Designing a nanobody against the flagellar protein FlbD

A surface that mixes oily and charged side chains poses a chemical problem: a binder must cover the oily ones while leaving the charges water or a suitable partner. The site here, on the flagellar protein FlbD from Bacillota, is such a surface, formed by helices, strands and loops.

The target sequence: MITVHRLNGEEFLINPHLIEIIEAAPDTTISLVTGRKLIVKTPVPDIIAQIIEYRRLIGNRNFSEYEGTNKV

The starting nanobody, 125 residues long: QVQLVESGGGSVQAGGSLRLSCAASGNVSSLLVMGWFRQGPGKEREGVASIIKQLDYEYYTDSVKGRFTISQDNAKNTIYLQMNSLKPEDTAMYFCAGAKKFHIDAMRPEHYDYWGRGTQVTVSS

Folding the sequences together gives this model.
């Protein structure tokens, strides 16, 4: 699960499997595969980092096109 | 707008190496993801490697893992593709691409906003 904050500061969780697009425009907009858009104050890089960590924890079997390495 | 210019293509024998460069100019701070794509004769454009710039996170298509390395130089607004152990199957036009949005499927060409003109890589047996 990905943790984000609404513009009013309310914390909520998003199923990372539903996320298709993340962009700043100017607030962070998360586009879901359902067509729904969520506007949050969580910065774009923070959301992407959580998605990458989630994919790493579950292995790559569900995201074969996204096998990557994080260089430190 | 962002302009992307590739260089470093050429002809090599199988087993050889090439290093591609892609220099970005214009509003480069808007780029979230950059990557390399290739298109062989009569084939569709396919993803090779991508990098999420702020995270320095890289990923590769299976056929190039262990042979190709994507990297970036933030001071020069440039990404590279180091191609080692080249095979005739790697022969293609190689394109640099950039996106302002993160798409979960970053190996799809339709998810990129900016494209270079391409540089030819030819690998002879």
């Amino acid at each position: 699960m990905i943790t984000v904050h609404r513009l009013n500061g309310e914390e909520f969780l998003i199923n990372p499997h539903l996320i298709e697009i993340i962009e700043a425009a100017p607030d962070t907009t998360i586009s879901l595969v359902t067509g729904r858009k969520l506007i949050v104050k969580t910065p774009v890089p923070d959301i992407i980092a959580q998605i990458i960590e989630y994919r790493r924890l579950i292995g790559n079997r569900n995201f074969s096109e996204y096998e990557g390495t994080n260089k430190v | 707008q962002v302009q992307l210019v590739e260089s470093g293509g050429g002809s090599v024998q199988a087993g050889g190496s090439l290093r591609l460069s892609c220099a970005a100019s214009g509003n480069v701070s808007s780029l979230l993801v950059m990557g390399w794509f290739r298109q062989g004769p009569g084939k569709e454009r396919e993803g090779v490697a991508s990098i999420i710039k702020q995270l320095d996170y890289e990923y590769y298509t299976d056929s190039v893992k262990g042979r190709f390395t994507i990297s970036q130089d933030n001071a020069k607004n440039t990404i590279y593709l180091q191609m080692n152990s080249l095979k005739p199957e790697d022969t293609a036009m190689y394109f640099c691409a950039g996106a302002k949005k993160f798409h979960i499927d970053a190996m799809r060409p339709e998810h990129y906003d900016y494209w270079g003109r391409g540089t030819q890589v030819t690998v002879s047996s």

All structures and binding effects described here are computed, not measured. Numbering runs sequentially along each chain, not by an antibody scheme. Mutations are always in the binder, and each mutant is made from and compared with the reference, the best design so far.

1. Q: In binder loop CDR2, Ile52 rests on target Ile48, while Tyr57 touches target Ile52, Gly68, Thr69 and Asn70 and hydrogen-bonds to the Gly68 backbone. What follows from Ile52 to Val with Tyr57 to His? A: Predicted affinity is higher, and this mutant becomes the reference. Val52 still meets target Ile48, and His57 keeps only target Ile52. The pose shifts, and binder His103 gains packing and a hydrogen bond with target Glu20. The smaller side chains may let the binder settle better, though their effects cannot be separated.

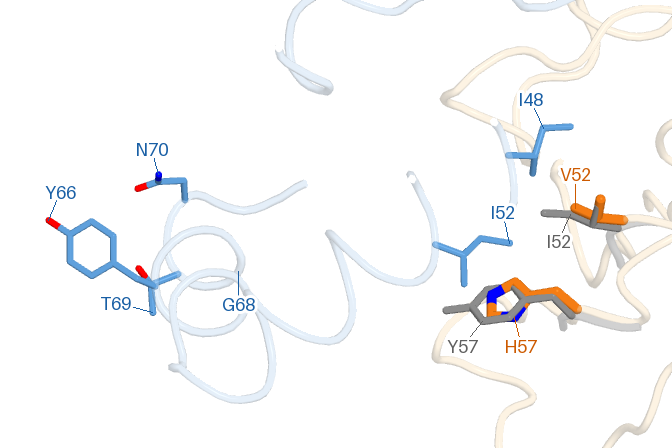
Tyr57 to His and Ile52 to Val near target Ile48, Ile52 and Gly68 to Asn70, with old side chains gray, new ones orange and target residues blue. Dashes in these pictures mark polar contacts in a single prediction; the description keeps to bonds found in a majority of the models.

2. Q: Binder Leu32, in CDR1, touches target Val44, and His57 touches target Ile52. What about Leu32 to Trp with His57 to Tyr? A: Computed binding goes down sharply. No reliable pose emerges. The starting design accommodated Tyr57, so crowding by the large tryptophan is a reasonable, unproven suspicion.

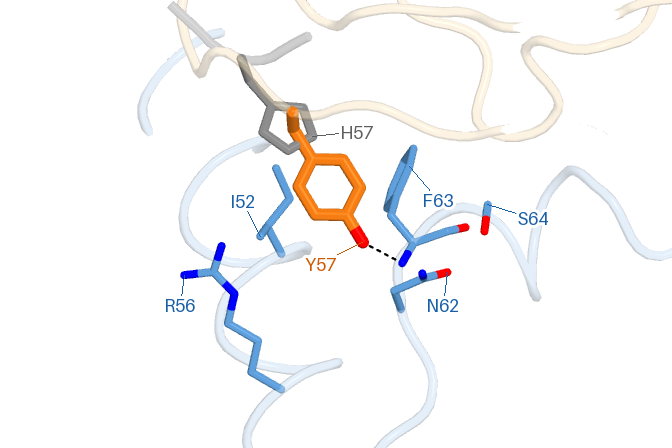
His57 to Tyr, with target Ile52, Arg56 and Phe63.

3. Q: Binder Leu55, in CDR2, covers target Ile48 and Ala49. Lys101, in CDR3, lies against target Ile21 and forms a salt bridge with Glu23. How do Leu55 to Ser and Lys101 to Pro fare? A: The mutant ranks far lower, and its placement is uncertain. Serine offers little oily surface, while proline removes the charge and constrains the backbone. Either could be responsible.

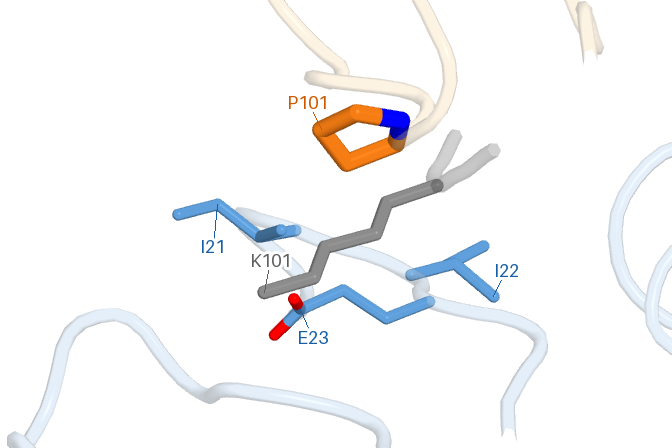
Lys101 to Pro, with target Ile21, Ile22 and Glu23.

4. Q: Binder Ile104, in CDR3, touches target Arg55 and pairs its backbone with Glu20. What if Ile104 to Leu accompanies Leu55 to His, over target Ile48 and Ala49? A: The pair is predicted to diminish binding greatly, with no dependable pose. Polar histidine may suit the oily helix poorly, but the altered branching at 104 could also matter.

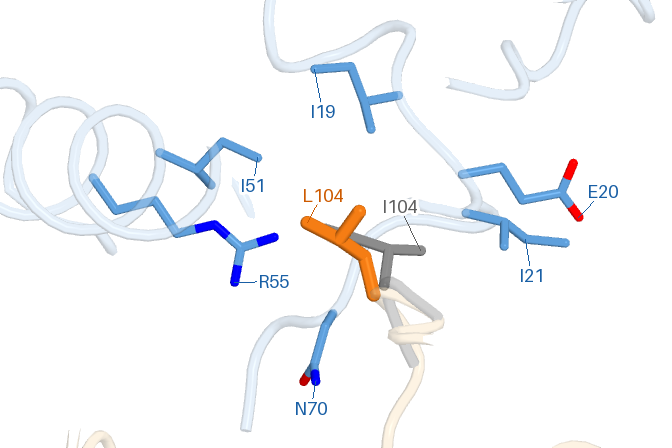
Ile104 to Leu, with target Ile19, Glu20, Ile51 and Arg55.

5. Q: Binder Val52 meets target Ile48, and His103 touches target Ile21 and hydrogen-bonds to Glu20. What comes of Val52 to Trp with His103 to Lys? A: Predicted affinity is much lower. The binder cannot be placed with confidence. Lysine could in principle pair with the glutamate, but tryptophan may be too large for the space at 52.

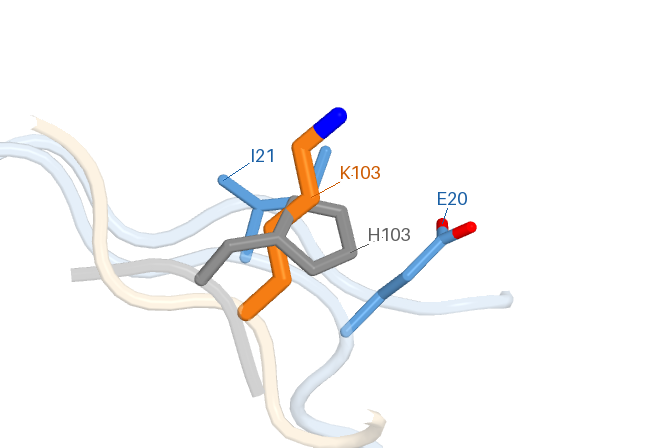
His103 to Lys, with target Glu20 and Ile21.

6. Q: In CDR2, Val52 and Gln54 rest on target Ile48 and Pro45, respectively. What do Val52 to Asp and Gln54 to Glu do? A: Computed binding goes down steeply, and no clear pose remains. Burying acids against a nonpolar helix surface probably strips their water without supplying a partner.

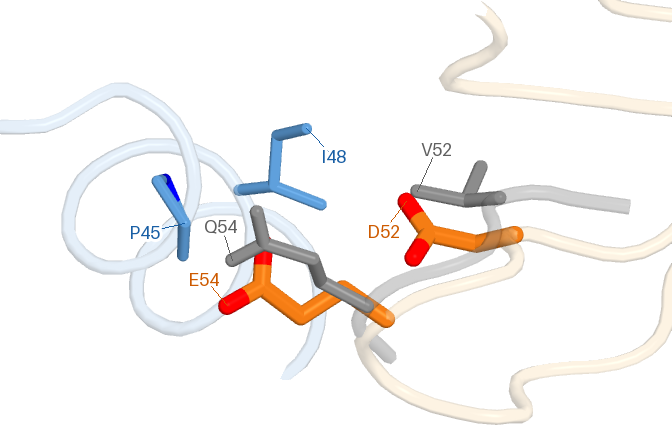
Gln54 to Glu and Val52 to Asp, with target Pro45 and Ile48.

7. Q: Binder Tyr59, in CDR2, only grazes target Ile52, whereas Lys101 pairs with target Glu23. What happens with Tyr59 to Glu and Lys101 to Glu? A: This mutant ranks lower. Glu59 gains a salt bridge with target Arg55, but Glu101 puts a negative charge beside target Glu23. In the shifted pose, binder Ile104 packs against target Glu20 while His103 loses hold of it. The repulsion and lost hydrogen bond may outweigh the gains.

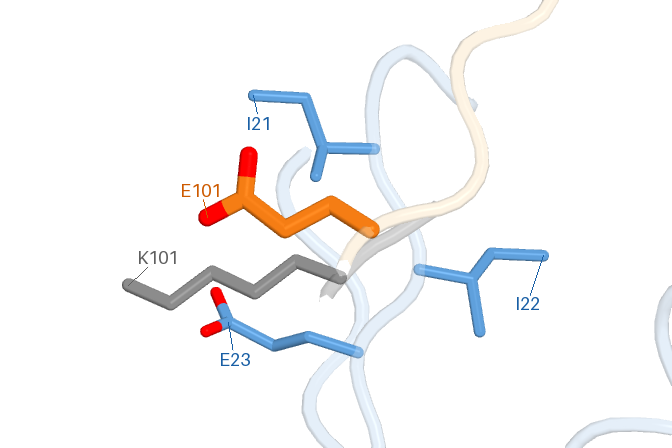
Lys101 to Glu, with target Ile21, Ile22 and Glu23.

8. Q: Binder Leu32 contacts target Val44, and Lys101 contacts target Ile21 and Glu23. How does Leu32 to Phe with Lys101 to Ile compare? A: Predicted affinity is far lower, without a trustworthy pose. Isoleucine cannot make the salt bridge, and phenylalanine, like tryptophan earlier, may crowd position 32.

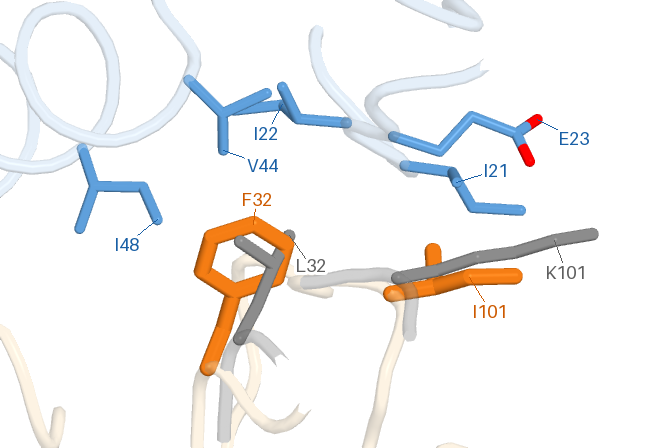
Lys101 to Ile and Leu32 to Phe, with target Ile21, Glu23 and Val44.

9. Q: Binder His57 leans on target Ile52, and Lys101 pairs with target Glu23. What results from His57 to Leu and Lys101 to Tyr? A: The mutant ranks much lower, and its pose is unresolved. Leucine seems chemically suited to an isoleucine neighbor, so the lost charge pair is a plausible cause, though neither mutation is tested alone.

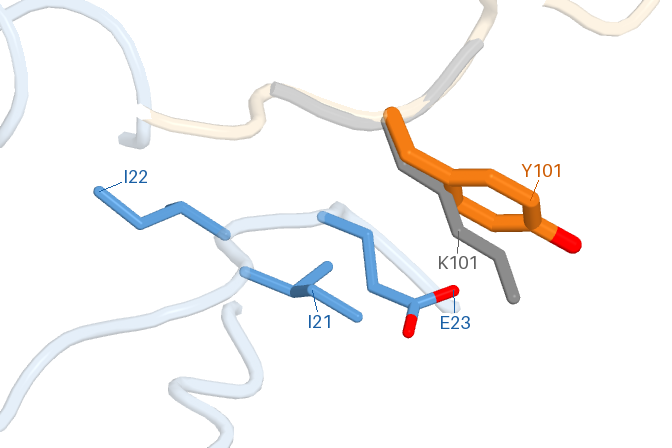
Lys101 to Tyr, laid onto the reference pose, with target Ile21, Ile22 and Glu23.

10. Q: Binder Val52 and Leu55 both touch target Ile48, and Leu55 also reaches Ala49. What about Val52 to Leu with Leu55 to Tyr? A: These mutations are predicted to diminish binding severely. No convincing pose is found. Both add bulk over the same helix, suggesting that shape matters here as well as oiliness.

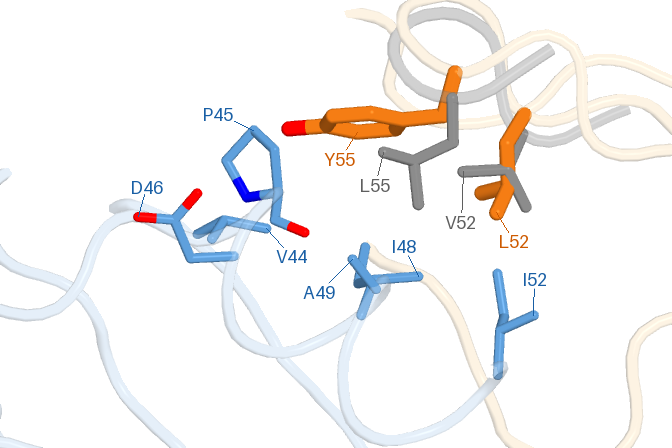
Leu55 to Tyr and Val52 to Leu, laid onto the reference pose, with target Val44, Pro45, Ile48 and Ala49.

11. Q: Binder Gln54 touches target Pro45, and His103 engages target Glu20 and Ile21. What is the effect of Gln54 to Ile with His103 to Arg? A: Computed binding goes down. Ile54 keeps the proline contact, but Arg103 merely brushes target Glu20 and Ile21, and binder Ile104 loses its backbone hydrogen bond with Glu20. Despite its complementary charge, arginine may disturb the loop's fit along the strand.

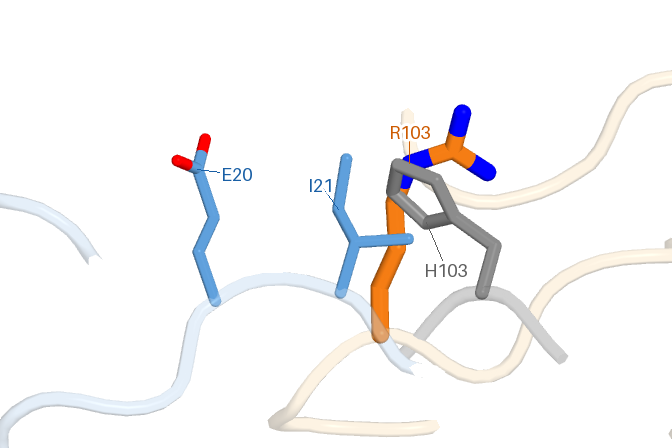
His103 to Arg, with target Glu20 and Ile21.

12. Q: Binder Glu58, in CDR2, has no lasting target contact, while Ile104 touches target Arg55 and bonds to the Glu20 backbone. How do Glu58 to Pro and Ile104 to Met fare? A: They are predicted to boost binding, and both enter the reference. Met104 nestles against target Ile19, Glu20 and Ile51, with backbone hydrogen bonds to Glu20 and Val72. As the pose shifts, binder Tyr59 and Phe102 reach target Val72, and His103 loses its hydrogen bond. Flexible methionine may fit this oily recess better, though Pro58, still making no steady contact, could help by stiffening CDR2.

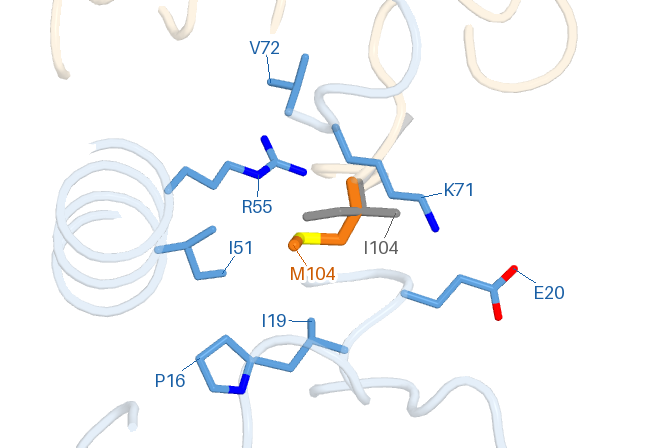
Ile104 to Met, with target Ile19, Glu20, Ile51, Arg55 and Val72.

13. Q: In CDR3, Phe102 covers target Ile22, Ile48 and Val72, and Met104 lies against target Ile19, Glu20 and Ile51. What follows from Phe102 to Val with Met104 to His? A: Predicted affinity is much lower. The backbone hydrogen bonds survive, but Val102 no longer packs against target Ile22, and His104 trades target Ile19 and Ile51 for Lys71. Backbone pairing apparently cannot make up for lost hydrophobic contact.

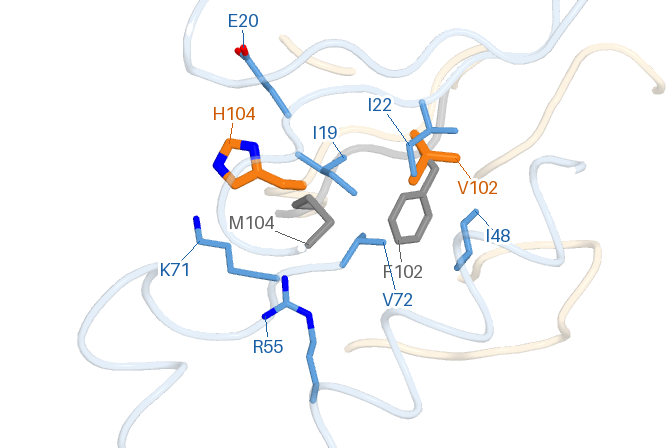
Met104 to His and Phe102 to Val, with target Ile19, Glu20, Ile22, Ile48 and Lys71.

14. Q: Further along CDR3, Asp105 touches target Lys71, and Ala106 skims target Asn70 to Val72. What do Asp105 to Glu and Ala106 to Asn do? A: Computed binding goes up, making this the reference. Glu105 only grazes target Thr69, Asn106 has no stable contact, and the shifted pose separates binder Phe102 from target Val72. These contacts do not explain the gain.

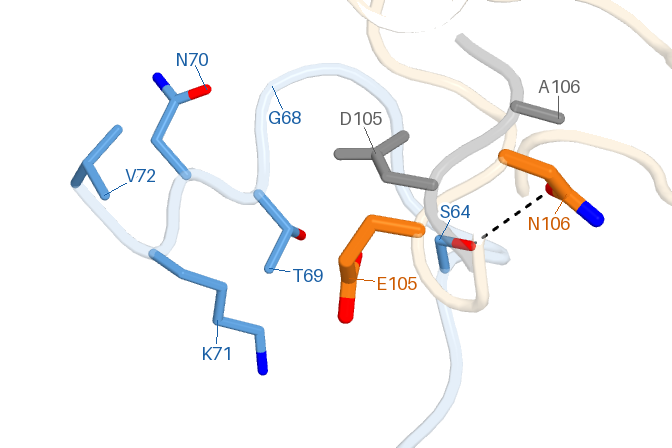
Asp105 to Glu and Ala106 to Asn, with target Thr69, Asn70, Lys71 and Val72.

15. Q: Binder Lys101 still pairs with target Glu23, while Asn106 makes no steady contact. What about Lys101 to His with Asn106 to Gln? A: The mutant ranks far lower. His101 keeps the packing but replaces the salt bridge with a hydrogen bond, and Gln106 also finds no partner. The pose shifts, adding hydrogen bonds from binder His103 to target Glu20 and from the Met104 backbone to target Arg55. Losing the charge pair probably contributes, although the contacts hardly explain so large a drop.

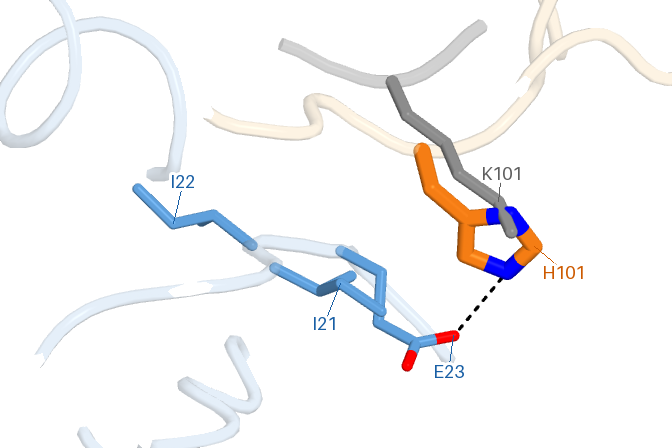
Lys101 to His, with target Ile21, Ile22 and Glu23.

16. Q: Binder Phe102 covers target Ile22 and Ile48, and Arg108, also in CDR3, brushes target Thr69 and Asn70. How do Phe102 to Tyr and Arg108 to Met compare? A: Predicted affinity is about the same, so the reference stays. Although the pose shifts, Tyr102 keeps the packing and the backbone bond to target Ile22, while Met108 has no lasting contact. Either aromatic ring seems to serve.

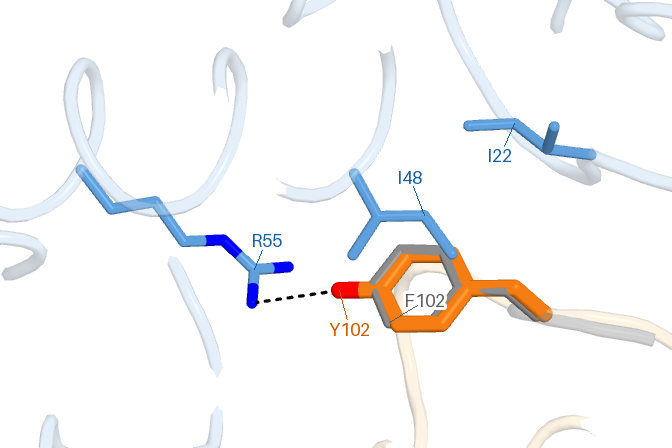
Phe102 to Tyr, with target Ile22, Ile48 and Arg55.

The best design is mutant 14, which carries Ile52 to Val, Tyr57 to His, Glu58 to Pro, Ile104 to Met, Asp105 to Glu and Ala106 to Asn. It ranks far higher than the start, with a confidently predicted interface.

Its sequence: QVQLVESGGGSVQAGGSLRLSCAASGNVSSLLVMGWFRQGPGKEREGVASIVKQLDHPYYTDSVKGRFTISQDNAKNTIYLQMNSLKPEDTAMYFCAGAKKFHMENMRPEHYDYWGRGTQVTVSS

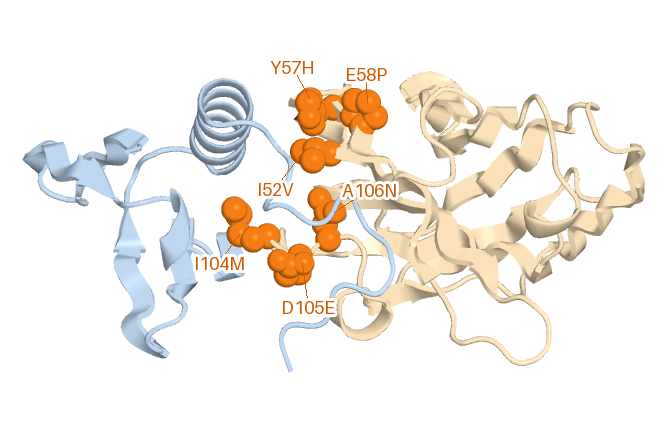
The whole final complex, with the target pale blue, the binder pale orange and side chains that differ from the start as orange spheres.

For this target, the predictions favor a CDR3 laid along the strand, with the backbones of binder positions 102 and 104 hydrogen-bonded to target Ile22 and Glu20. They favor lysine at 101 for target Glu23, an aromatic ring at 102 over target Ile22 and Ile48, histidine at 103 against target Ile21, and methionine at 104 among target Ile19, Ile51 and Phe63.

On the target's helical face, they favor moderately sized binder side chains: Leu32 on Val44, Val52 on Ile48, Gln54 on Pro45, Leu55 on Ile48 and Ala49, and His57 on Ile52. They disfavor large rings at binder positions 32, 52 and 55, acids or other polar replacements against the oily helix, giving up Lys101, and trimming the hydrophobic contact at 102 and 104. Because every mutant changes a pair of residues, each single-position preference remains an inference.